The target is a Nif11 domain-containing protein from Rubrobacteraceae, possibly just one domain of it.

Target sequence: MERQEGTGGYRRDEALMAVARLSISDADFLRGMKRDPASTLWQYGFALSPQEMREAEDFLGNRRDAGDDDIREDLEREIRASAERRIWNN

Starting binder, a nanobody numbered sequentially along its chain: QVQLVETGGGLVQAGGSLRLSCAASGSTSSILMVGWFRQAPGKEREFVATITVAEGYTYYADSVKGRFTISRDNGKNMVYLQMHSLKPEDTAIYYCAARLEGYYSPDDKNLYWGQGTQVTVSS

Predicted structure:
């Protein structure tokens, strides 16, 4: 089911990208996601599917020893790659 | 505006079960997600579980996984926390909270809390 902003719906395929973008721009959000993703997503009002949550947790778990700047660089690459795939593959 | 009222708290023996209810009223069409939190004496409030209203996705704190289940009714105005295998460590005031759609900041203006219901688990 699809949710739209302001009218009770929202495009579901954008939720994980919004989380990624906020992780890049908000250090407190990134630290929260590394510590307790479910609590942090609730605190900021993000609704992820179980698959999206697993993707986010796997991404951060594979990088638990990385510095924040390295994580942000990886997120930038993922955002760019995902946007290219969305436009041309769907 | 959203108003939340918790019911179902009480005294229960360890190993027992309780079901908490959270009734939402007011401008409920904007609720994105509902969560349960708890606060034991002398401790900070901690996350327990959340459910997304439109999709029904659920998430749990590690300390309650497998023991607690959050759910909602067909009308989406009632949210439940079914608690099984209760431990003395679960003793706390339990709060339900609602977050409204369209907010990405940890801003209390889009966050509504109930008054809380006491759960006491005796050994």
């Amino acid at each position: 089911m699809e949710r739209q902003e302001g009218t009770g719906g929202y495009r579901r395929d954008e939720a994980l990208m919004a989380v990624a973008r906020l992780s890049i721009s908000d250090a407190d959000f990134l630290r929260g996601m590394k510590r307790d993703p479910a609590s942090t997503l609730w605190q900021y009002g993000f609704a992820l599917s179980p698959q999206e949550m697993r993707e986010a947790e796997d991404f951060l778990g594979n990088r638990r020893d990385a510095g924040d700047d390295d994580i942000r660089e990886d997120l930038e690459r993922e955002i760019r790659a995902s946007a290219e795939r969305r436009i041309w593959n769907n | 505006q959203v108003q939340l009222v918790e019911t179902g708290g009480g005294l229960v023996q360890a190993g027992g079960s309780l079901r908490l209810s959270c009734a939402a009223s007011g401008s409920t069409s904007s609720i994105l997600m509902v969560g349960w939190f708890r606060q034991a004496p002398g401790k900070e409030r901690e996350f327990v579980a959340t459910i997304t209203v439109a999709e029904g996705y659920t998430y749990y704190a590690d300390s309650v996984k497998g023991r607690f289940t959050i759910s909602r009714d067909n009308g989406k105005n009632m949210v439940y926390l079914q608690m099984h295998s209760l431990k003395p460590e679960d003793t706390a005031i339990y709060y339900c909270a609602a977050r409204l759609e369209g907010y990405y900041s940890p801003d209390d203006k889009n966050l509504y809390w109930g008054q809380g219901t006491q759960v006491t688990v005796s050994s």

Every structure and outcome here is a computed prediction, and none comes from measurement.

Problem: Is replacing Y59 in the binder's CDR2, with the edit Y59L, likely to harm binding?

Solution: Yes, it is likely harmful. Y59 hydrogen-bonds to the backbone of target L48 and packs against target M53. The variant has no reliable pose to inspect, but leucine lacks both the ring and the hydroxyl, which may be why it fares worse.

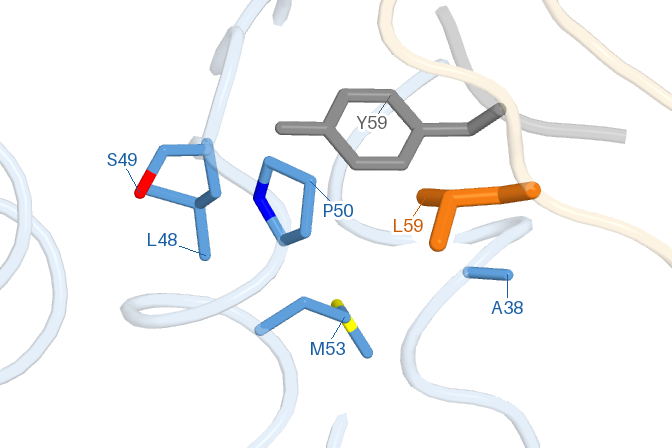
Y59L near target L48, S49, P50 and M53, with the old side chain gray, the new one orange and target residues blue. The close-ups each come from a single predicted structure, whose polar contacts are dashed; the text counts only contacts that most of the models share.

Problem: Is predicted binding increased, decreased or unchanged by R99D in CDR3?

Solution: Greatly decreased. R99 lies against target W42 and hydrogen-bonds to the backbone of W42 and Q43. The variant cannot be placed with confidence. Aspartate is short and cannot donate hydrogen bonds to backbone carbonyls, so it probably replaces neither function.

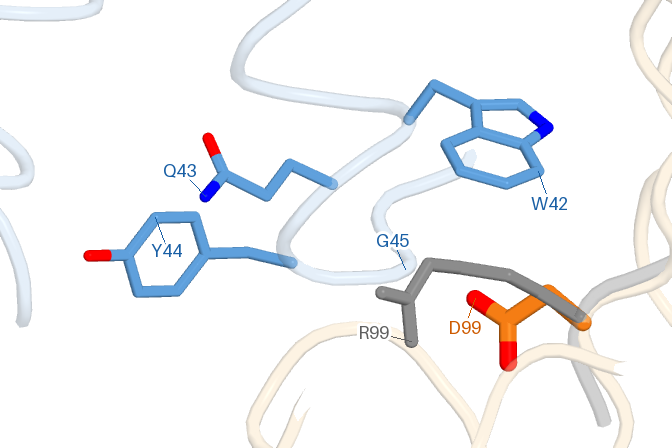
R99D, laid onto the earlier design's pose, beside target W42, Q43, Y44 and G45.

Problem: What do Y59K in CDR2 and Y104G in CDR3 together mean for target engagement?

Solution: Probably much weaker engagement. Besides the Y59 contacts, this puts at risk Y104's hydrogen bond to target Y10 and its packing on target F46. No dependable pose emerges. Removing both aromatic rings plausibly costs a lot of contact surface, though the blame cannot be divided.

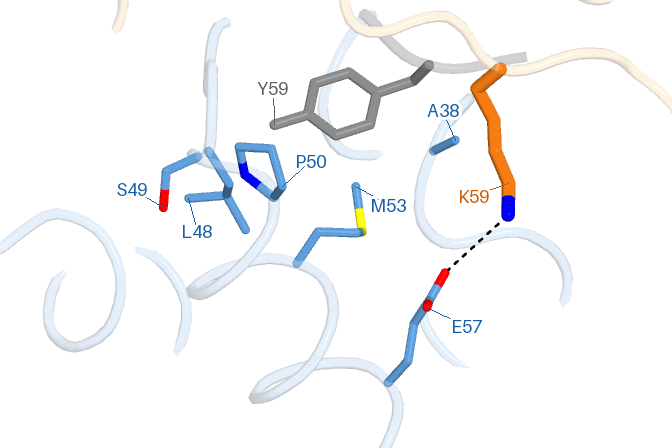
Y59K near target A38, L48, S49, P50, M53 and E57.

Problem: What would you expect from G35R in the binder's CDR1?

Solution: Expect much weaker binding. G35 only grazes target W42, and the variant's pose is uncertain. Glycine may matter for the room it leaves, which a long, charged arginine would fill.

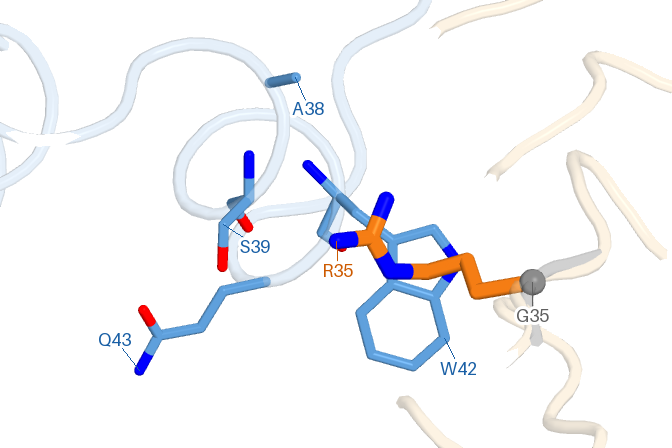
G35R, laid onto the earlier design's pose, near target A38, S39, W42 and Q43.

Problem: Does A97T, at the base of CDR3, improve or worsen predicted binding?

Solution: It worsens it. A97 rests its methyl group against target W42. With no trustworthy pose for the variant, the reason is a guess: branched, more polar threonine may fit poorly so close to the tryptophan ring.

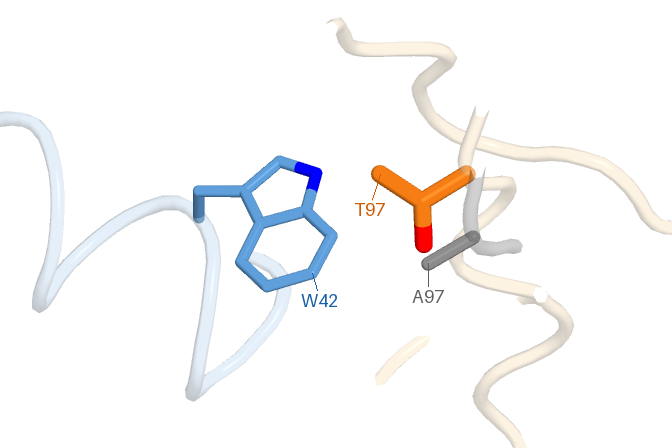
A97T beside target W42.

Problem: Is A54M in CDR2 likely to harm binding?

Solution: No, it is likely neutral. Neither alanine nor methionine makes a consistent contact with the target here, so the extra hydrophobic length seems to go unused. The starting sequence remains the best design so far.

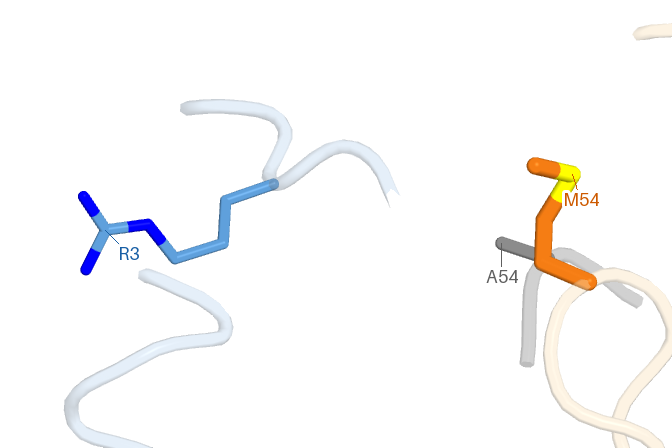
A54M with target R3.

Problem: How would you classify the effect of G35Y in CDR1 on predicted binding?

Solution: Decreased, though less than with arginine. Glycine's faint contact with target W42 gives way to a complex that cannot be modelled confidently. Both a charged and an aromatic replacement lose ground, which suggests that bulk is the shared difficulty.

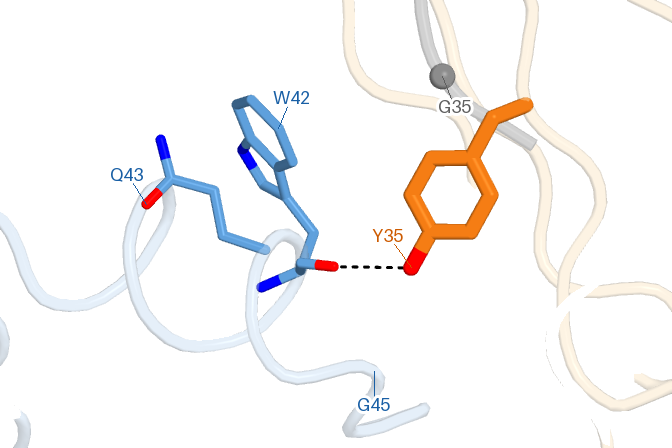
G35Y near target W42, Q43 and G45.

Problem: What is the consequence of L32A and M33N, both in CDR1, for target engagement?

Solution: Probably far weaker engagement. Binder L32 packs against target G45, and binder M33 against target W42. The variant finds no convincing pose. Shortening one side chain and making the other polar likely strips away a hydrophobic patch, but their separate effects are unknown.

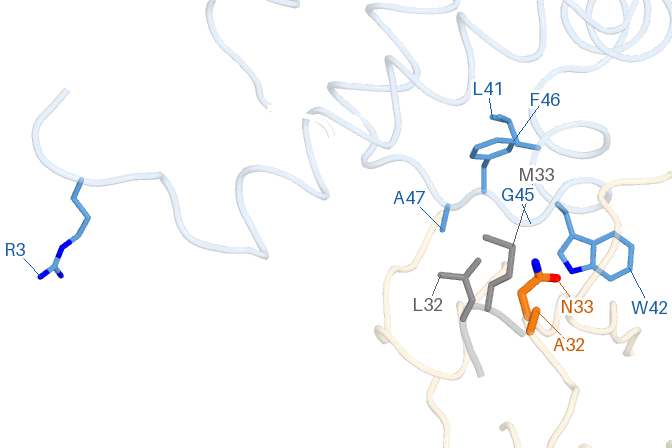
L32A and M33N near target L41, W42, G45, F46 and A47.

Problem: What would you expect if P106K and L111I were both applied to CDR3?

Solution: Expect stronger binding, probably. P106 touches target Y44, whereas the longer K106 lies along both Q43 and Y44. I111 keeps leucine's contact with target W42. Elsewhere, binder R99 gains a hydrogen bond to the backbone of target Y44, and binder Y104 reaches target A18.

The loop may be settling more closely onto the target helix, although neither replacement can take the credit alone. Both carry forward in the new best design so far.

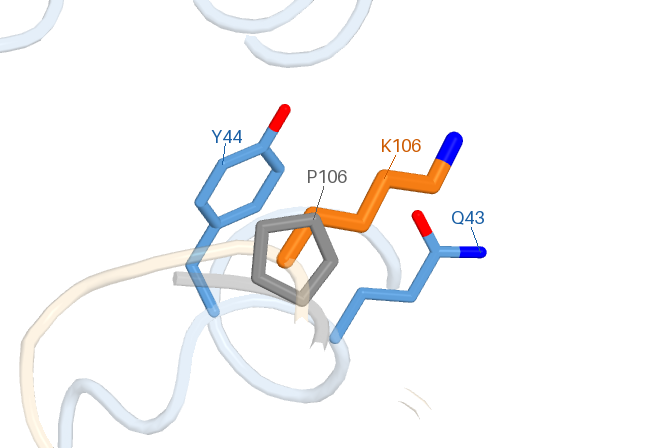
P106K beside target Q43 and Y44.

Problem: Does adding S105T in CDR3 improve or worsen predicted binding?

Solution: Neither; it looks neutral. Serine and threonine both just brush target Q43 and Y44, so the added methyl has little to do. A hydrogen bond appears between binder Y57 and target R12 without a clear benefit, and S105 stays.

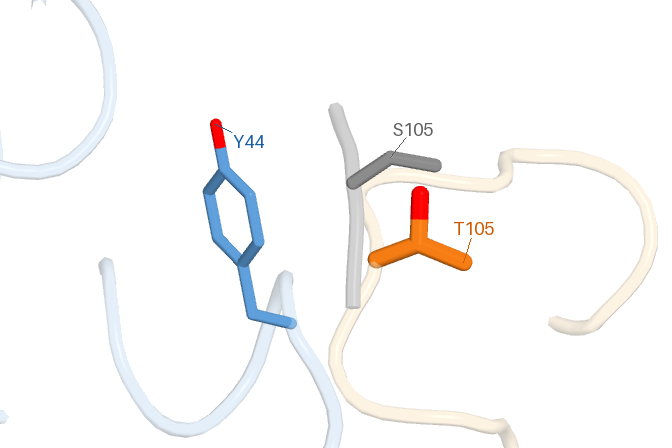
S105T beside target Y44.

Problem: Are Y57Q in CDR2 and S105F in CDR3, taken together, likely to harm binding?

Solution: Yes, they are likely harmful. Y57 spreads across target L48, S49 and P50, while glutamine keeps only P50. F105, despite its size, skims target Q43 and Y44 much as serine does. The lost ring at 57 is the more visible explanation, but this round does not isolate it.

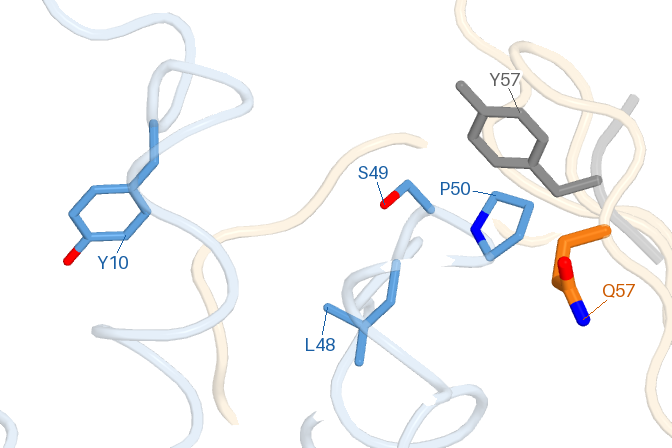
Y57Q near target Y10, L48, S49 and P50.

Problem: Does Y57W in CDR2 leave predicted binding increased, decreased or unchanged?

Solution: Increased. Tryptophan keeps tyrosine's contacts with target L48, S49 and P50 and extends to A47. This stretch of the target seems to reward a broad, flat side chain, consistent with the smaller footprint of glutamine. W57 joins K106 and I111 in the best design so far.

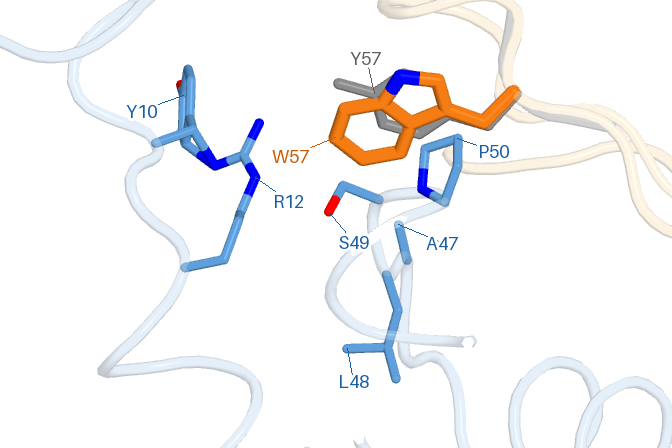
Y57W near target R12, A47, L48, S49 and P50.

Problem: What does M33I in CDR1 do to target engagement?

Solution: It probably weakens engagement. In the best design so far, M33 reaches target W42, F46 and A47. Isoleucine touches only W42. It is comparably hydrophobic, but shorter and branched near the backbone, so it apparently cannot stretch to the target loop.

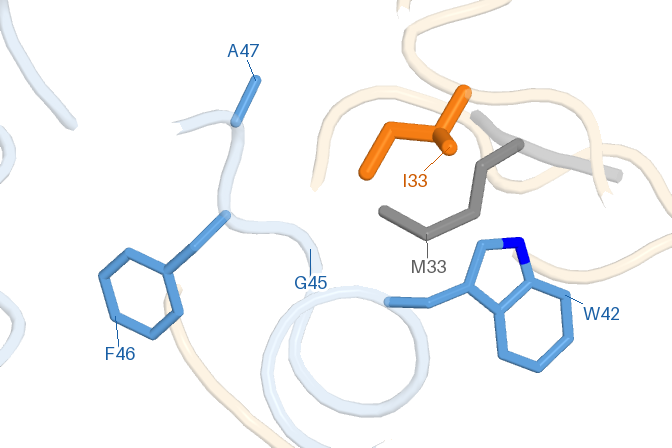
M33I near target W42, G45, F46 and A47.

Problem: What would you expect from R99N combined with I111F, both in CDR3?

Solution: Expect far weaker binding. R99 packs on target W42 and G45 and hydrogen-bonds to the Y44 backbone. Asparagine still touches W42 and bonds to its backbone, but loses G45 and Y44. F111 adds target Q43 to isoleucine's W42 contact, while binder L32 loses target A47.

Together with R99D, this suggests that arginine's reach matters, though the bulkier F111 could also contribute.

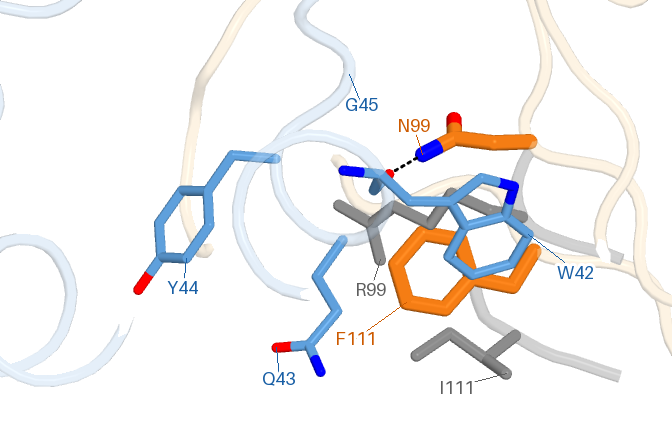
R99N and I111F near target W42, Q43, Y44 and G45.

Problem: Can you tell whether M33V in CDR1 improves or worsens predicted binding?

Solution: It worsens it. Like isoleucine, valine holds on to target W42 but gives up F46 and A47. Binder R99 also loses its hydrogen bond to the backbone of target Y44. Again, a short, branched side chain seems unable to cover the surface that methionine does.

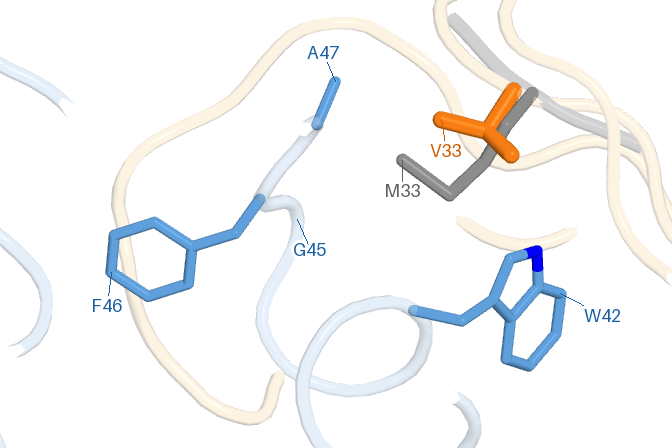
M33V near target W42, G45, F46 and A47.

Problem: Is Y103P in CDR3 likely to harm binding?

Solution: No, it is likely beneficial. Tyrosine and proline both make only glancing contact with target Y44, so direct packing does not explain the gain. Binder R99, however, picks up a hydrogen bond to the backbone of target Q43. Proline restricts the backbone and may hold CDR3 in a favorable shape. P103 is carried into the best design so far.

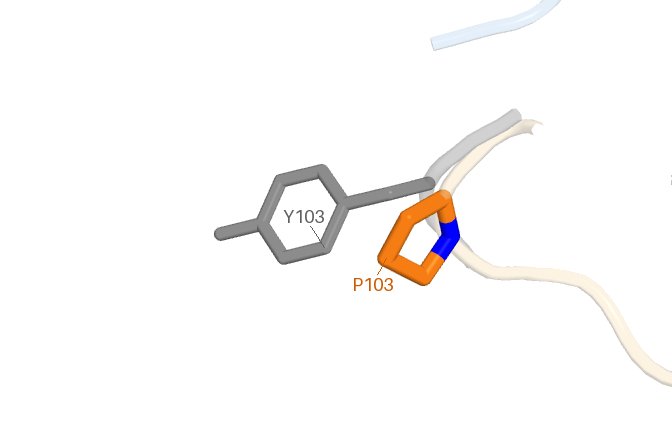
Y103P, with no target residue close enough to be drawn.

Problem: Is predicted binding increased, decreased or unchanged by M33F in CDR1?

Solution: Sharply decreased. Phenylalanine keeps methionine's contacts with target W42, F46 and A47 but loses G45, and the surrounding interface shifts. Binder T52 loses target A47, Y104 loses target A18, and Y59 loses a hydrogen bond to the target's S49 backbone. In exchange, binder L32 meets target F46, Y59 meets target A38, and G102 forms a backbone hydrogen bond with target G45.

These trades do not fully explain so large a drop. A rigid ring may push its neighbors out of position where flexible methionine adapts, and M33 stays.

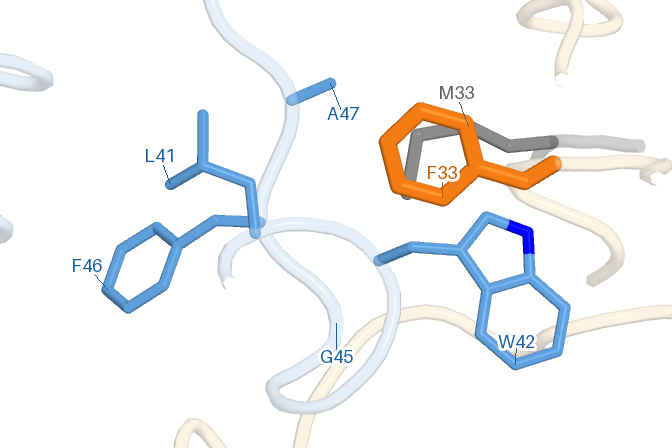
M33F near target L41, W42, G45, F46 and A47.

The best design overall carries Y57W, Y103P, P106K and L111I. It is predicted to be far better than the start, with moderate confidence in the modelled interface.

Final sequence: QVQLVETGGGLVQAGGSLRLSCAASGSTSSILMVGWFRQAPGKEREFVATITVAEGWTYYADSVKGRFTISRDNGKNMVYLQMHSLKPEDTAIYYCAARLEGPYSKDDKNIYWGQGTQVTVSS

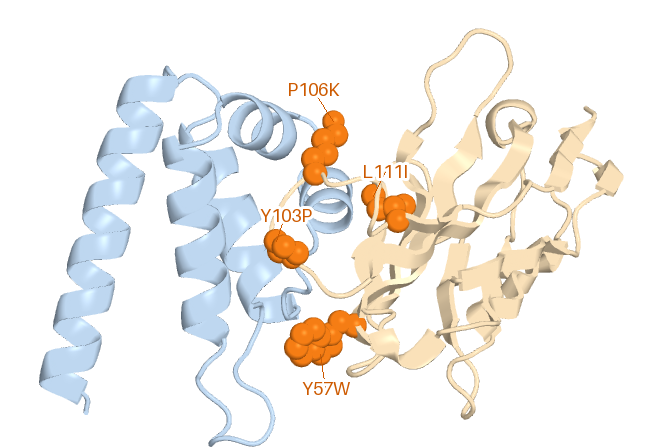
The final complex, with the target pale blue, the binder pale orange and the side chains that differ from the start as orange spheres.

The predictions favor a binder that encloses target W42 closely. Binder M33, F37, T50, A97, R99 and I111 all pack against it, with T50 adding a hydrogen bond and F47 covering nearby target A38 and S39. This region appears to need glycine at binder position 35, a small side chain at 97, and a long, flexible, unbranched one at 33 that also reaches the target loop from G45 to A47.

Along target L48 to M53, the predictions favor aromatic residues in CDR2: a broad tryptophan at 57, and a tyrosine at 59 that both packs and hydrogen-bonds to the target backbone. In CDR3 they favor a long hydrogen-bond donor, R99, facing the backbone of target Q43 and Y44, along with proline at 103 and the K106 and I111 pair. Binder L32 and Y104 also cover the target loop and look worth keeping, though each is only replaced alongside another residue.

The changes to avoid, by these predictions, are bulk at binder positions 35 and 97, branched or aromatic side chains at 33, short ones at 99, and loss of the rings at 57 and 59. Extra size at 54 or 105, where the binder has little or no contact with the target, shows no predicted benefit.